Client: Which surface of the target does this antibody Fv cover? The target is the DNA/RNA-binding protein Alba, from the DPANN group.

Target sequence: MPENKPENDNVVLIGKKPTIGYVLAVLTQLSQGAKEVVIRARGKQIARAVTVLELLKRKYRPDIKTKSITTSTEDVPKEDGKVTKVSAIEIIVEA

Starting design: VH: QVQLVESGGGVVQPGGSLRLSCAASGFTFEYFYMHWVRQVPGKGLEWVAIINDEGDSKYYADSVQGRFTISRDNSKKTLFLRMNSLRAEDTAVYYCAKATFSPTALGYWGQGTLVTVSS VL: DIQMTQSPSTLSASVGDRVTITCRASQGISDILAWYQQKPGKAPKLLIYKASNLQSGVPSRFSGSGSGTEFTLTITSLQPEDFATYYCQQGYNGFTFGQGTKVEIK

This is the structural model for those sequences.
């Protein structure tokens, strides 16, 4: 049975690219009518996710609301097949 | 809507090679680990391989290690499985699957493509 | 290599029944266990991940429990669309599926 909404709709996963690229990805989704954008990051990229949020709040979209910030521990498979535990963050912003 | 469409299956002789493709749409492909899983018709599921989001970390089932290569092209939103030195026991339907965010589960699956290895 | 053993292999049930399927791991896998449903001619569908988390869009009559080596999938009030084969899968070290449990109409 298909989902009511696509999985990953309005998600920005923070990776290794420059931080401004992720800010622009969030702004682009908002400009296209998204009511919420979900910012996700693992491990070292958590700091960058927080930076993206702060740039949005302070500079690019001061009217943005932070709906939630949650943390988790995720199990990530390594190249030997065993899992390692990695911290993760999910930040939901709304227009 | 998430869609995964496998292709490249067919009939091949033992020792032969095939390359499977999986075209992805409806999600941001480059965000997710991807899997291959196979199923002999009428039998259970057997996991085959995993590749991380960037394509630089890979892990294989012992039964295919050294013979199969998983790869991805994020710009084309496509996952691949190159199968060399095929054996009769490799005969199965091959599924492409998108991982959940924590990549220990397989959130969405394609329809599968049949590979038959016979003389 | 971690083996996953499901029981029963086949289960006959009626609409409205409570159905319980168990999955045992040959060694501890923490909570890194998923459950899938597969209907004939179709790809598997994820139901439960990390032992007890319901996948988005899956009806609440499905639930999972367990940790370590013993895990349970429960369907409260079986529906006609629930007649299918169910698989567990560990992802703690490598990836291994159980052999499957076929749920048939009585």
């Amino acid at each position: 049975m298909p989902e009511n909404k696509p999985e990953n709709d309005n998600v920005v996963l923070i990776g290794k690219k420059p931080t401004i690229g992720y800010v622009l990805a969030v702004l682009t989704q908002l400009s296209q009518g998204a009511k919420e954008v979900v910012i996700r990051a693992r491990g070292k990229q958590i700091a960058r996710a927080v930076t993206v949020l702060e740039l949005l709040k302070r500079k690019y979209r001061p009217d943005i609301k932070t709906k939630s910030i949650t943390t988790s521990t995720e199990d990530v498979p390594k190249e030997d097949g065993k899992v390692t535990k990695v911290s993760a963050i999910e930040i939901i912003v709304e227009a | 809507q998430v869609q995964l469409v496998e292709s490249g299956g067919g009939v091949v002789q033992p020792g032969g090679s095939l390359r499977l493709s999986c075209a992805a749409s409806g999600f941001t492909f480059e965000y997710f680990y991807m899997h291959w899983v196979r199923q002999v018709p009428g039998k259970g599921l057997e996991w085959v391989a995993i590749i991380n989001d960037e394509g630089d970390s890979k892990y294989y089932a012992d039964s295919v290690q050294g013979r199969f290569t998983i790869s991805r092209d994020n710009s084309k939103k496509t996952l691949f499985l190159r199968m060399n030195s095929l054996r009769a026991e490799d005969t199965a339907v091959y599924y492409c699957a998108k991982a959940t965010f924590s990549p220990t589960a397989l959130g969405y699956w394609g329809q599968g493509t049949l590979v038959t290895v016979s003389s | 290599d971690i083996q996953m053993t499901q029981s029963p292999s086949t289960l006959s049930a009626s609409v409205g029944d409570r159905v319980t399927i168990t999955c045992r791991a040959s060694q501890g896998i923490s909570d890194i266990l998923a459950w899938y449903q597969q209907k004939p001619g179709k790809a598997p569908k994820l139901l439960i991940y990390k032992a007890s988390n319901l996948q988005s869009g899956v009806p609440s009559r499905f639930s999972g429990s367990g940790s370590g080596t013993e895990f349970t999938l429960t369907i409260t009030s079986l529906q006609p669309e629930d007649f299918a084969t169910y698989y567990c899968q560990q992802g703690y070290n490598g990836f291994t599926f159980g052999q499957g449990t076929k749920v048939e109409i009585k």

Consultant: It covers several strands and their adjoining loops, where hydrophobic side chains lie among charged ones. All structures and outcomes here are computed predictions, untested by experiment. Binder residues are marked HC or LC, for heavy or light chain, and numbered sequentially along each chain; unmarked residues are the target's.

Client: Suppose the first trial changes HC tyrosine 31 to phenylalanine, tyrosine 33 to asparagine and lysine 58 to glutamate. What happens to binding?

Consultant: Probably little change, so the start remains the running best. HC Phe31 keeps Leu13 contact, adds Ile14 and Arg42, and trades a hydrogen bond to Leu13's backbone for one from its own backbone to Arg42. HC Asn33 loses the tyrosine's contact with Val76, while HC position 58 stays peripheral. Gains and losses may cancel.

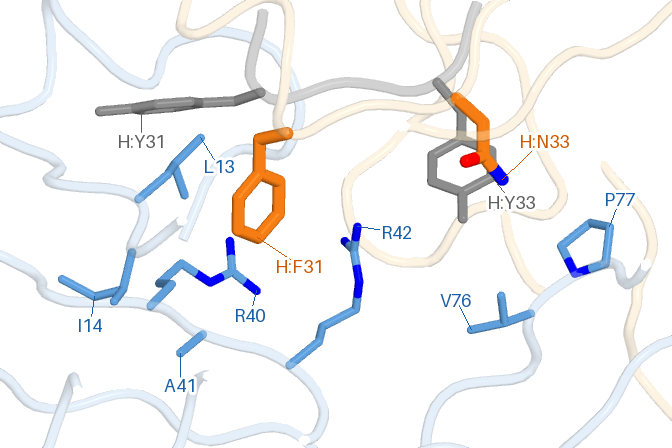
HC tyrosine 31 to phenylalanine and tyrosine 33 to asparagine near Leu13, Arg42 and Val76, with old side chains gray, new ones orange and target residues blue. The close-ups each come from a single predicted structure, whose polar contacts are dashed; some don't hold up in repeat predictions, and the text doesn't count them.

Client: What is your best estimate for HC glutamate 54 to aspartate with LC serine 30 to glutamate?

Consultant: Binding strengthens, by this estimate, and both carry forward. The shorter HC Asp54 retains the salt bridge to Lys16. LC Glu30 forms a new one with Lys85, where serine had no steady contact. That attraction plausibly outweighs repulsion from nearby Asp75, though neither substitution is isolated.

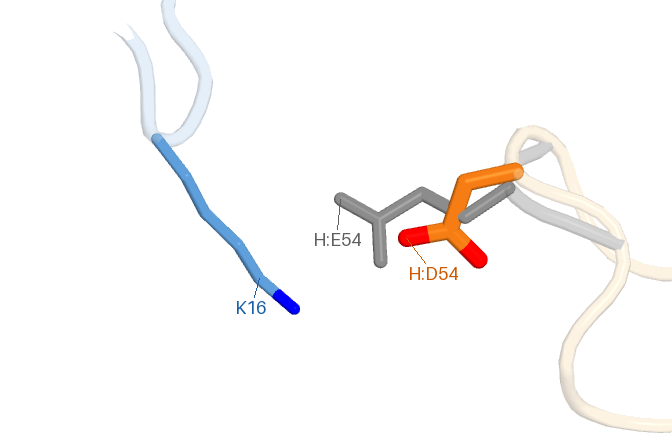
HC glutamate 54 to aspartate beside Lys16.

Client: Consider LC serine 56 to threonine with glycine 91 to serine. Do they raise, lower or preserve binding?

Consultant: They are predicted to preserve it, and neither is kept. Before and after, LC position 56 only grazes Asn4 and Lys5, and LC position 91 grazes Val83.

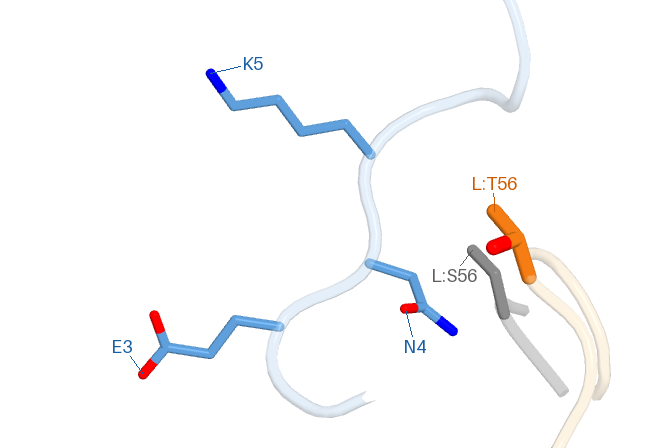
LC serine 56 to threonine near Asn4 and Lys5.

Client: What's the effect of HC tyrosine 31 to glutamate, lysine 58 to isoleucine and tyrosine 59 to leucine?

Consultant: Neutral, as modelled, so the running best stands. HC Glu31 still touches Leu13 and hydrogen-bonds to Tyr22, but loses the tyrosine's bonds to the target backbone. HC Leu59 keeps Gly81 and loses Asp80; HC Ile58 remains marginal. A new salt bridge between HC Glu30 and Lys17 may help compensate.

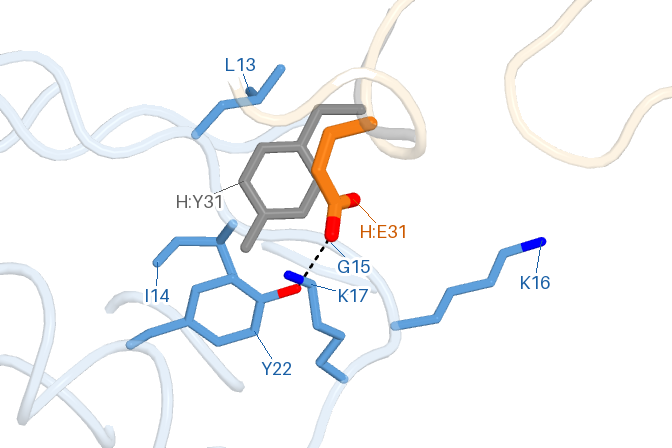
HC tyrosine 31 to glutamate near Leu13 and Tyr22, with the old binder laid onto the new pose.

Client: Explain what LC glutamate 30 to asparagine, glutamine 55 to arginine and phenylalanine 95 to methionine do.

Consultant: They impair predicted binding and are dropped. Uncharged LC Asn30 loses the Lys85 salt bridge, and LC Met95 loses Pro77, whose ring suits an aromatic partner. LC Arg55 merely brushes Asn4. Either loss could be responsible.

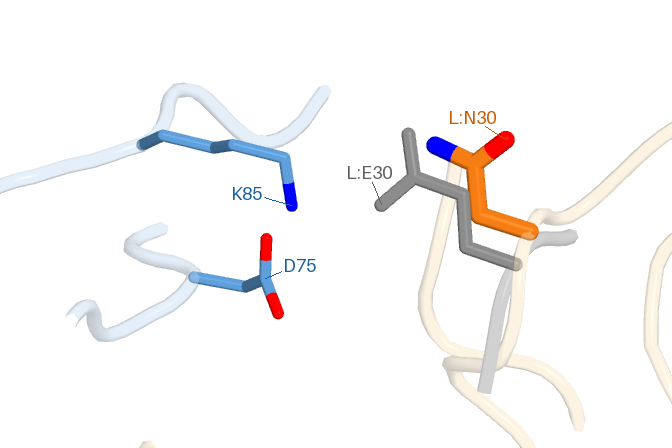
LC glutamate 30 to asparagine near Asp75 and Lys85.

Client: Suppose we introduce HC aspartate 54 to glutamate, HC serine 102 to arginine and LC tyrosine 49 to valine. What happens?

Consultant: Probably little, and the running best is unchanged. HC Glu54 still pairs with Lys16, suggesting charge matters more than length there. HC Arg102 finds no steady partner, despite the serine having lain near Glu74 and Asp75. LC position 49, in the framework, makes no lasting target contact either way.

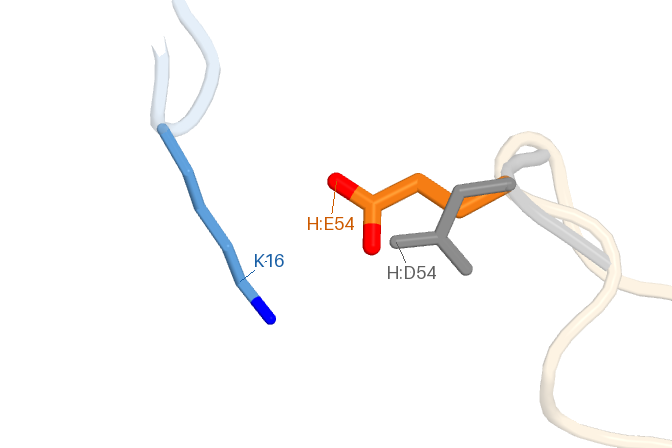
HC aspartate 54 to glutamate beside Lys16.

Client: Could you estimate whether LC isoleucine 32 to phenylalanine strengthens, weakens or preserves binding?

Consultant: It weakens it greatly, by this estimate, and is discarded. This CDR-L1 position still contacts Asp75 and Val83, but HC Phe101 loses Leu13 and Glu74, and HC Tyr33 moves from Val76 to Pro77. The bulkier ring seems to disturb how the heavy chain sits.

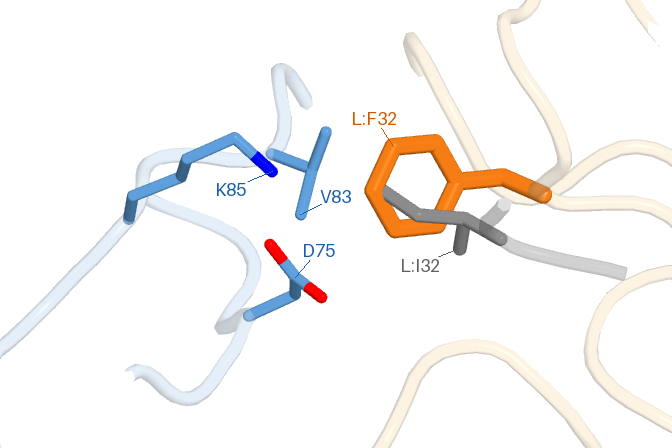
LC isoleucine 32 to phenylalanine near Asp75, Val83 and Lys85.

Client: Consider HC phenylalanine 32 to isoleucine, HC tyrosine 59 to arginine and LC asparagine 93 to phenylalanine. Which way does binding go?

Consultant: Down, in the prediction, so none is kept. HC position 32 switches from Asn8 to Leu13, HC Arg59 adds hydrogen bonds to the Glu79 and Asp80 backbone, and LC Phe93 touches Gly81 as well as Lys82. HC Tyr31 loses its bond to Leu13's backbone, but the contacts don't clearly explain the decline.

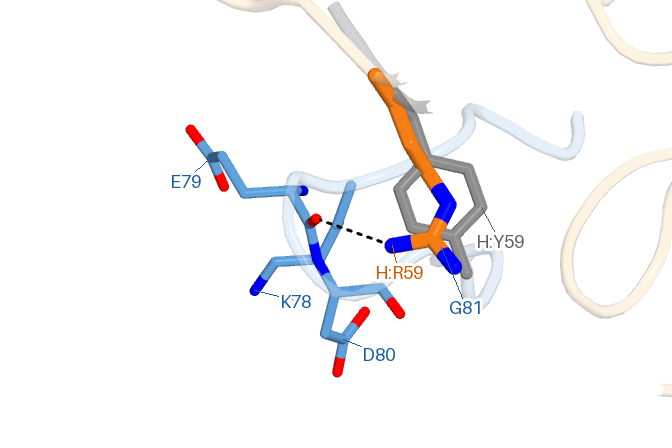
HC tyrosine 59 to arginine near Glu79, Asp80 and Gly81.

Client: Briefly, what's the effect of HC tyrosine 108 to asparagine with LC isoleucine 32 to tyrosine?

Consultant: Strongly negative, as computed; both are dropped. HC Asn108 loses Glu7. LC Tyr32 adds hydrogen bonds to Asp75 and Lys85, yet the pose shifts, and HC Phe101 stops resting against Arg42. Together with the phenylalanine trial, this suggests an aromatic ring fits poorly at LC position 32.

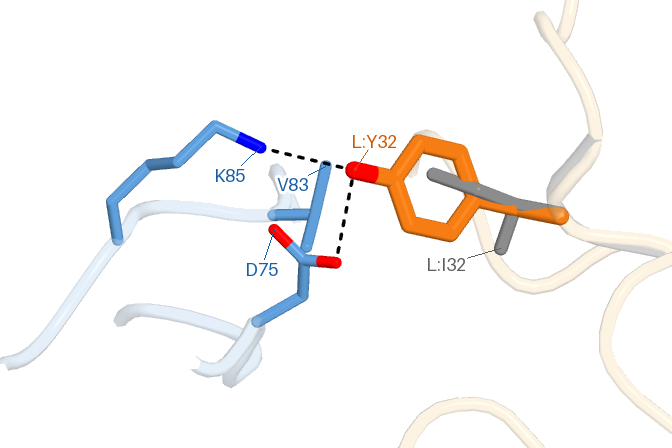
LC isoleucine 32 to tyrosine near Asp75, Val83 and Lys85, with the old binder laid onto the new pose.

Client: Explain what LC tyrosine 92 to serine does.

Consultant: It leaves predicted binding about unchanged and isn't adopted here. The ring's contact with Val83 disappears, but the hydrogen bond between their backbones survives. The ring therefore looks dispensable.

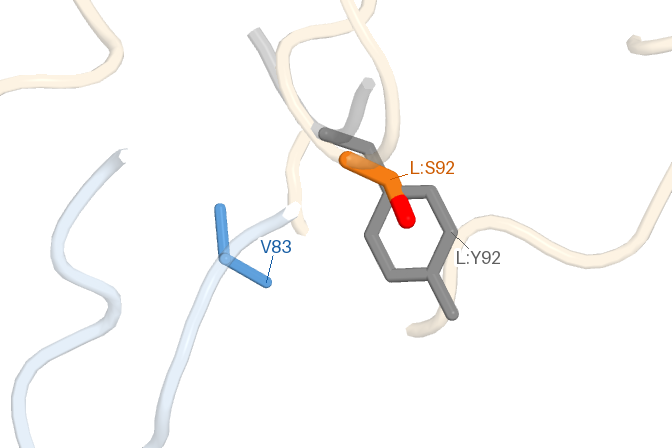
LC tyrosine 92 to serine beside Val83.

Client: Suppose HC phenylalanine 101 to tyrosine is introduced. What happens?

Consultant: Binding likely improves, making this the running best. In CDR-H3, the ring still lies against Leu13, Arg40, Arg42 and Glu74, and the backbone bond to Arg42 persists. An added hydrogen bond with Glu3, involving backbone, may explain the gain.

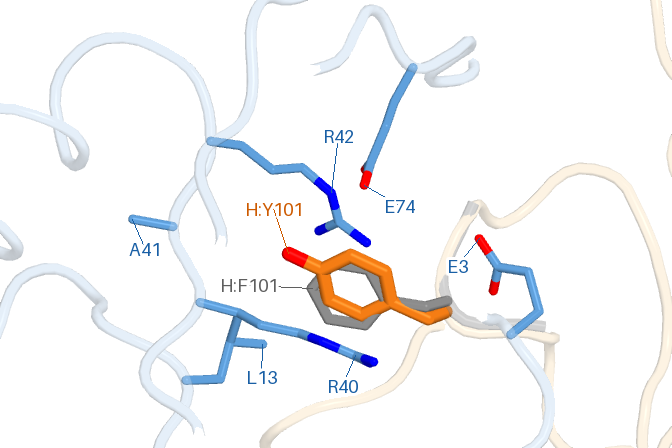
HC phenylalanine 101 to tyrosine among Glu3, Leu13, Arg40, Arg42 and Glu74.

Client: What is your estimate for HC phenylalanine 32 to arginine with threonine 100 to lysine?

Consultant: Binding weakens, by this estimate, so neither stays. Both positions had scant contact; now HC Arg32 forms salt bridges with Glu7 and Asp9, and HC Lys100 with Glu7. However, the pose shifts, and HC Asp54 and HC Asp56 both lose Lys16. The new charge pairs apparently come at the expense of established ones.

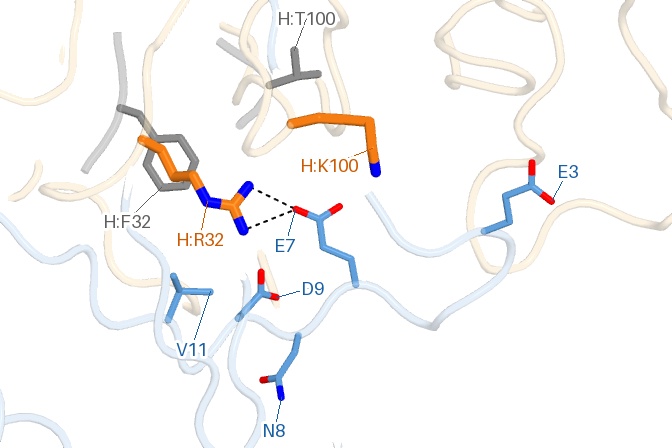
HC phenylalanine 32 to arginine and threonine 100 to lysine near Glu7 and Asp9.

Client: Consider HC phenylalanine 27 to valine, HC phenylalanine 32 to isoleucine and LC glycine 94 to serine. Is binding raised, lowered or preserved?

Consultant: Lowered, according to the prediction, and the running best holds. Neither heavy-chain position has much target contact before or after, and LC Ser94 keeps the backbone bond to Gly81. The contacts offer no clear cause; the phenylalanines might support the shape of CDR-H1.

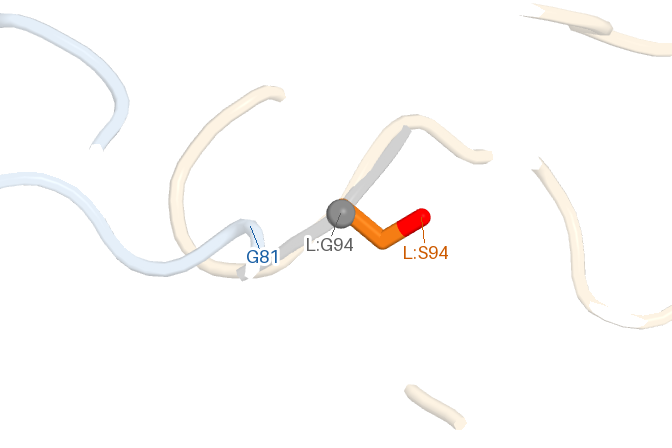
LC glycine 94 to serine beside Gly81.

Client: What's the effect of HC tyrosine 31 to phenylalanine, HC tyrosine 101 to phenylalanine and LC tyrosine 92 to serine?

Consultant: Positive, as modelled, and all three carry forward. HC Phe31 gives up Val12 and the bond to Leu13's backbone, but gains Ile14 and Arg42. HC Phe101 loses Glu3 and reaches Ala88, while LC Ser92 loses its hold on Val83. HC Phe32 joins in against Leu13, and HC Ser102 hydrogen-bonds to Glu74. Closer aromatic packing around Leu13 may be the reason, but no substitution earns sole credit.

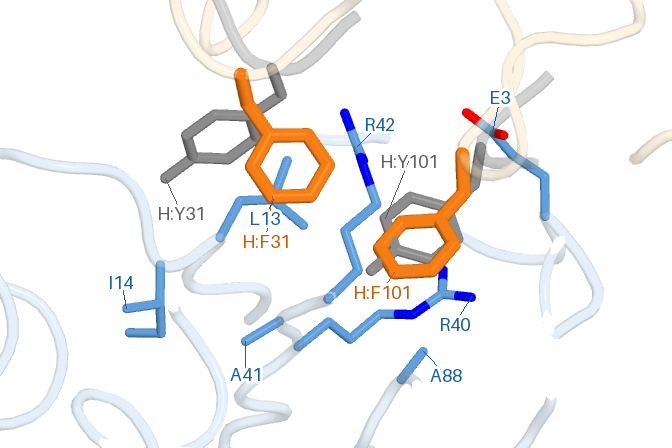
HC tyrosine 101 to phenylalanine and tyrosine 31 to phenylalanine near Leu13, Ile14, Arg42 and Ala88.

Client: Explain what HC phenylalanine 31 to tyrosine, LC glutamine 55 to glutamate and LC serine 92 to tyrosine do.

Consultant: They impair predicted binding and are set aside. HC Tyr31 returns to Val12 and Leu13's backbone, leaving Ile14 and Arg42, and HC Phe32 loses Leu13. LC Tyr92 regains Val83, while LC position 55 stays out of contact. Since the earlier exchange at LC position 92 was neutral alone, I suspect HC position 31, although its phenylalanine brought no net gain among the first trial's substitutions.

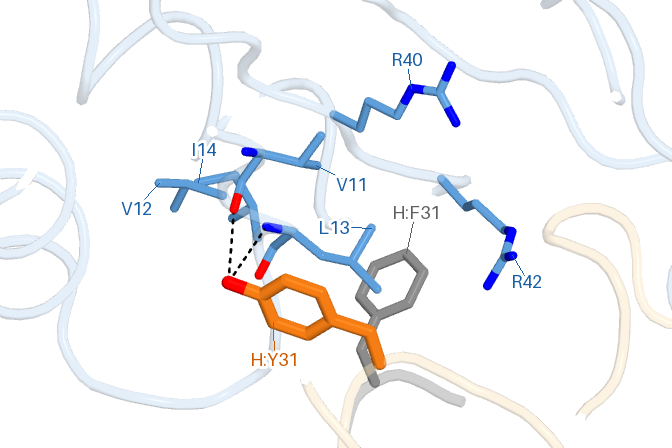
HC phenylalanine 31 to tyrosine near Val12, Leu13, Ile14 and Arg42.

Client: Suppose we try HC serine 57 to alanine. What happens?

Consultant: Probably little change, so serine stays. Both small side chains rest against Glu79, suggesting the hydroxyl contributes little.

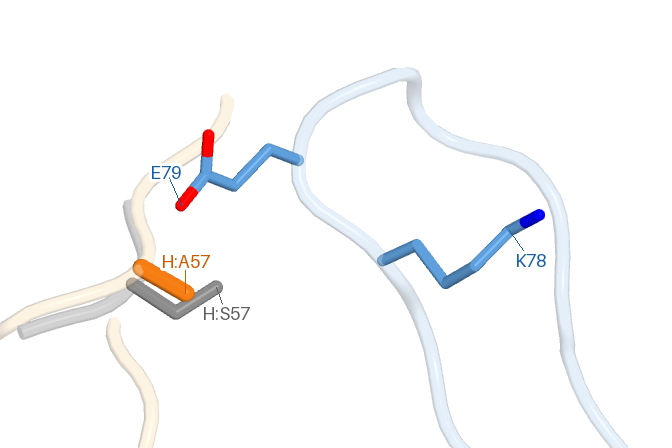
HC serine 57 to alanine near Lys78 and Glu79.

Client: Could you estimate the effect of LC asparagine 93 to aspartate?

Consultant: It preserves binding, by this estimate, and isn't kept. Aspartate turns a glancing contact with Lys82 into a salt bridge. The cost of shedding water from the charges may offset their attraction.

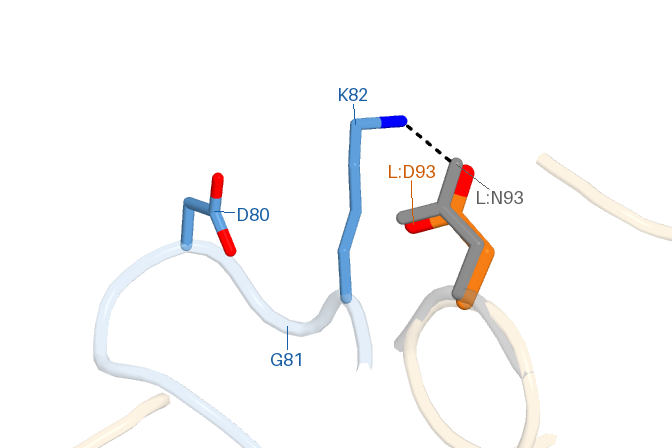
LC asparagine 93 to aspartate near Asp80, Gly81 and Lys82.

Client: Consider LC serine 92 to glycine. Does it raise, lower or preserve binding?

Consultant: It is expected to preserve it, leaving the running best in place. Both residues only skim Gly81, Lys82 and Val83, so removing the side chain probably costs little.

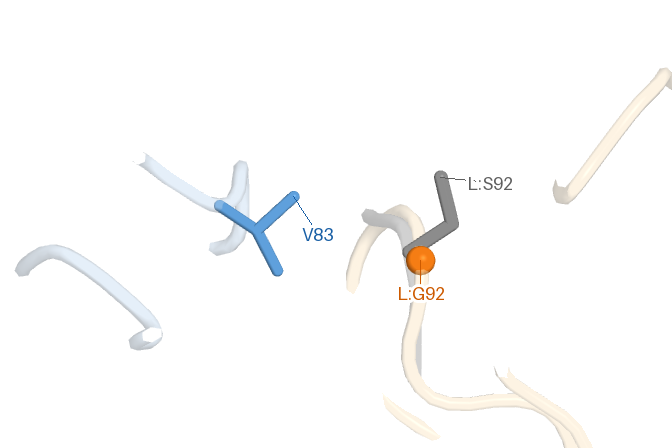
LC serine 92 to glycine beside Val83.

Client: Which design comes out best overall?

Consultant: The one from trial 14, predicted to bind far better than the start, with a confidently modelled interface. Its net changes are HC Phe31, HC Asp54, LC Glu30 and LC Ser92.

Final design: VH: QVQLVESGGGVVQPGGSLRLSCAASGFTFEFFYMHWVRQVPGKGLEWVAIINDDGDSKYYADSVQGRFTISRDNSKKTLFLRMNSLRAEDTAVYYCAKATFSPTALGYWGQGTLVTVSS VL: DIQMTQSPSTLSASVGDRVTITCRASQGIEDILAWYQQKPGKAPKLLIYKASNLQSGVPSRFSGSGSGTEFTLTITSLQPEDFATYYCQQGSNGFTFGQGTKVEIK

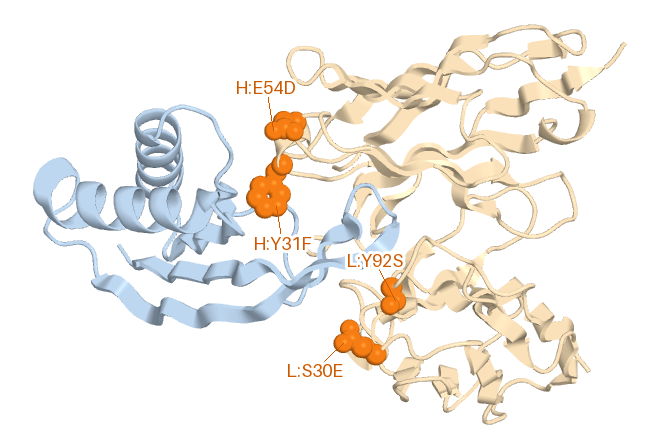
The final complex, with the target pale blue, the binder pale orange and side chains that differ from the start as orange spheres.

Client: What does this target want from a binder?

Consultant: The predictions favor aromatic rings around Leu13 and Arg42: phenylalanines at HC positions 31, 32 and 101, with tyrosine also suiting 101 in one setting. Val76 and Pro77 are covered by hydrophobic HC Tyr33, HC Ile50, HC Pro103 and LC Phe95, though none was tested alone. Acidic side chains suit HC position 54, facing Lys16, and LC position 30, facing Lys85. HC position 57 and LC positions 92 and 93 tolerate the changes tried singly.

Above all, the predictions favor keeping isoleucine at LC position 32 and avoiding aromatic rings there. They also caution against replacing HC Phe32, since every combination doing so fares worse, and against adding salt bridges that displace the rest of the interface.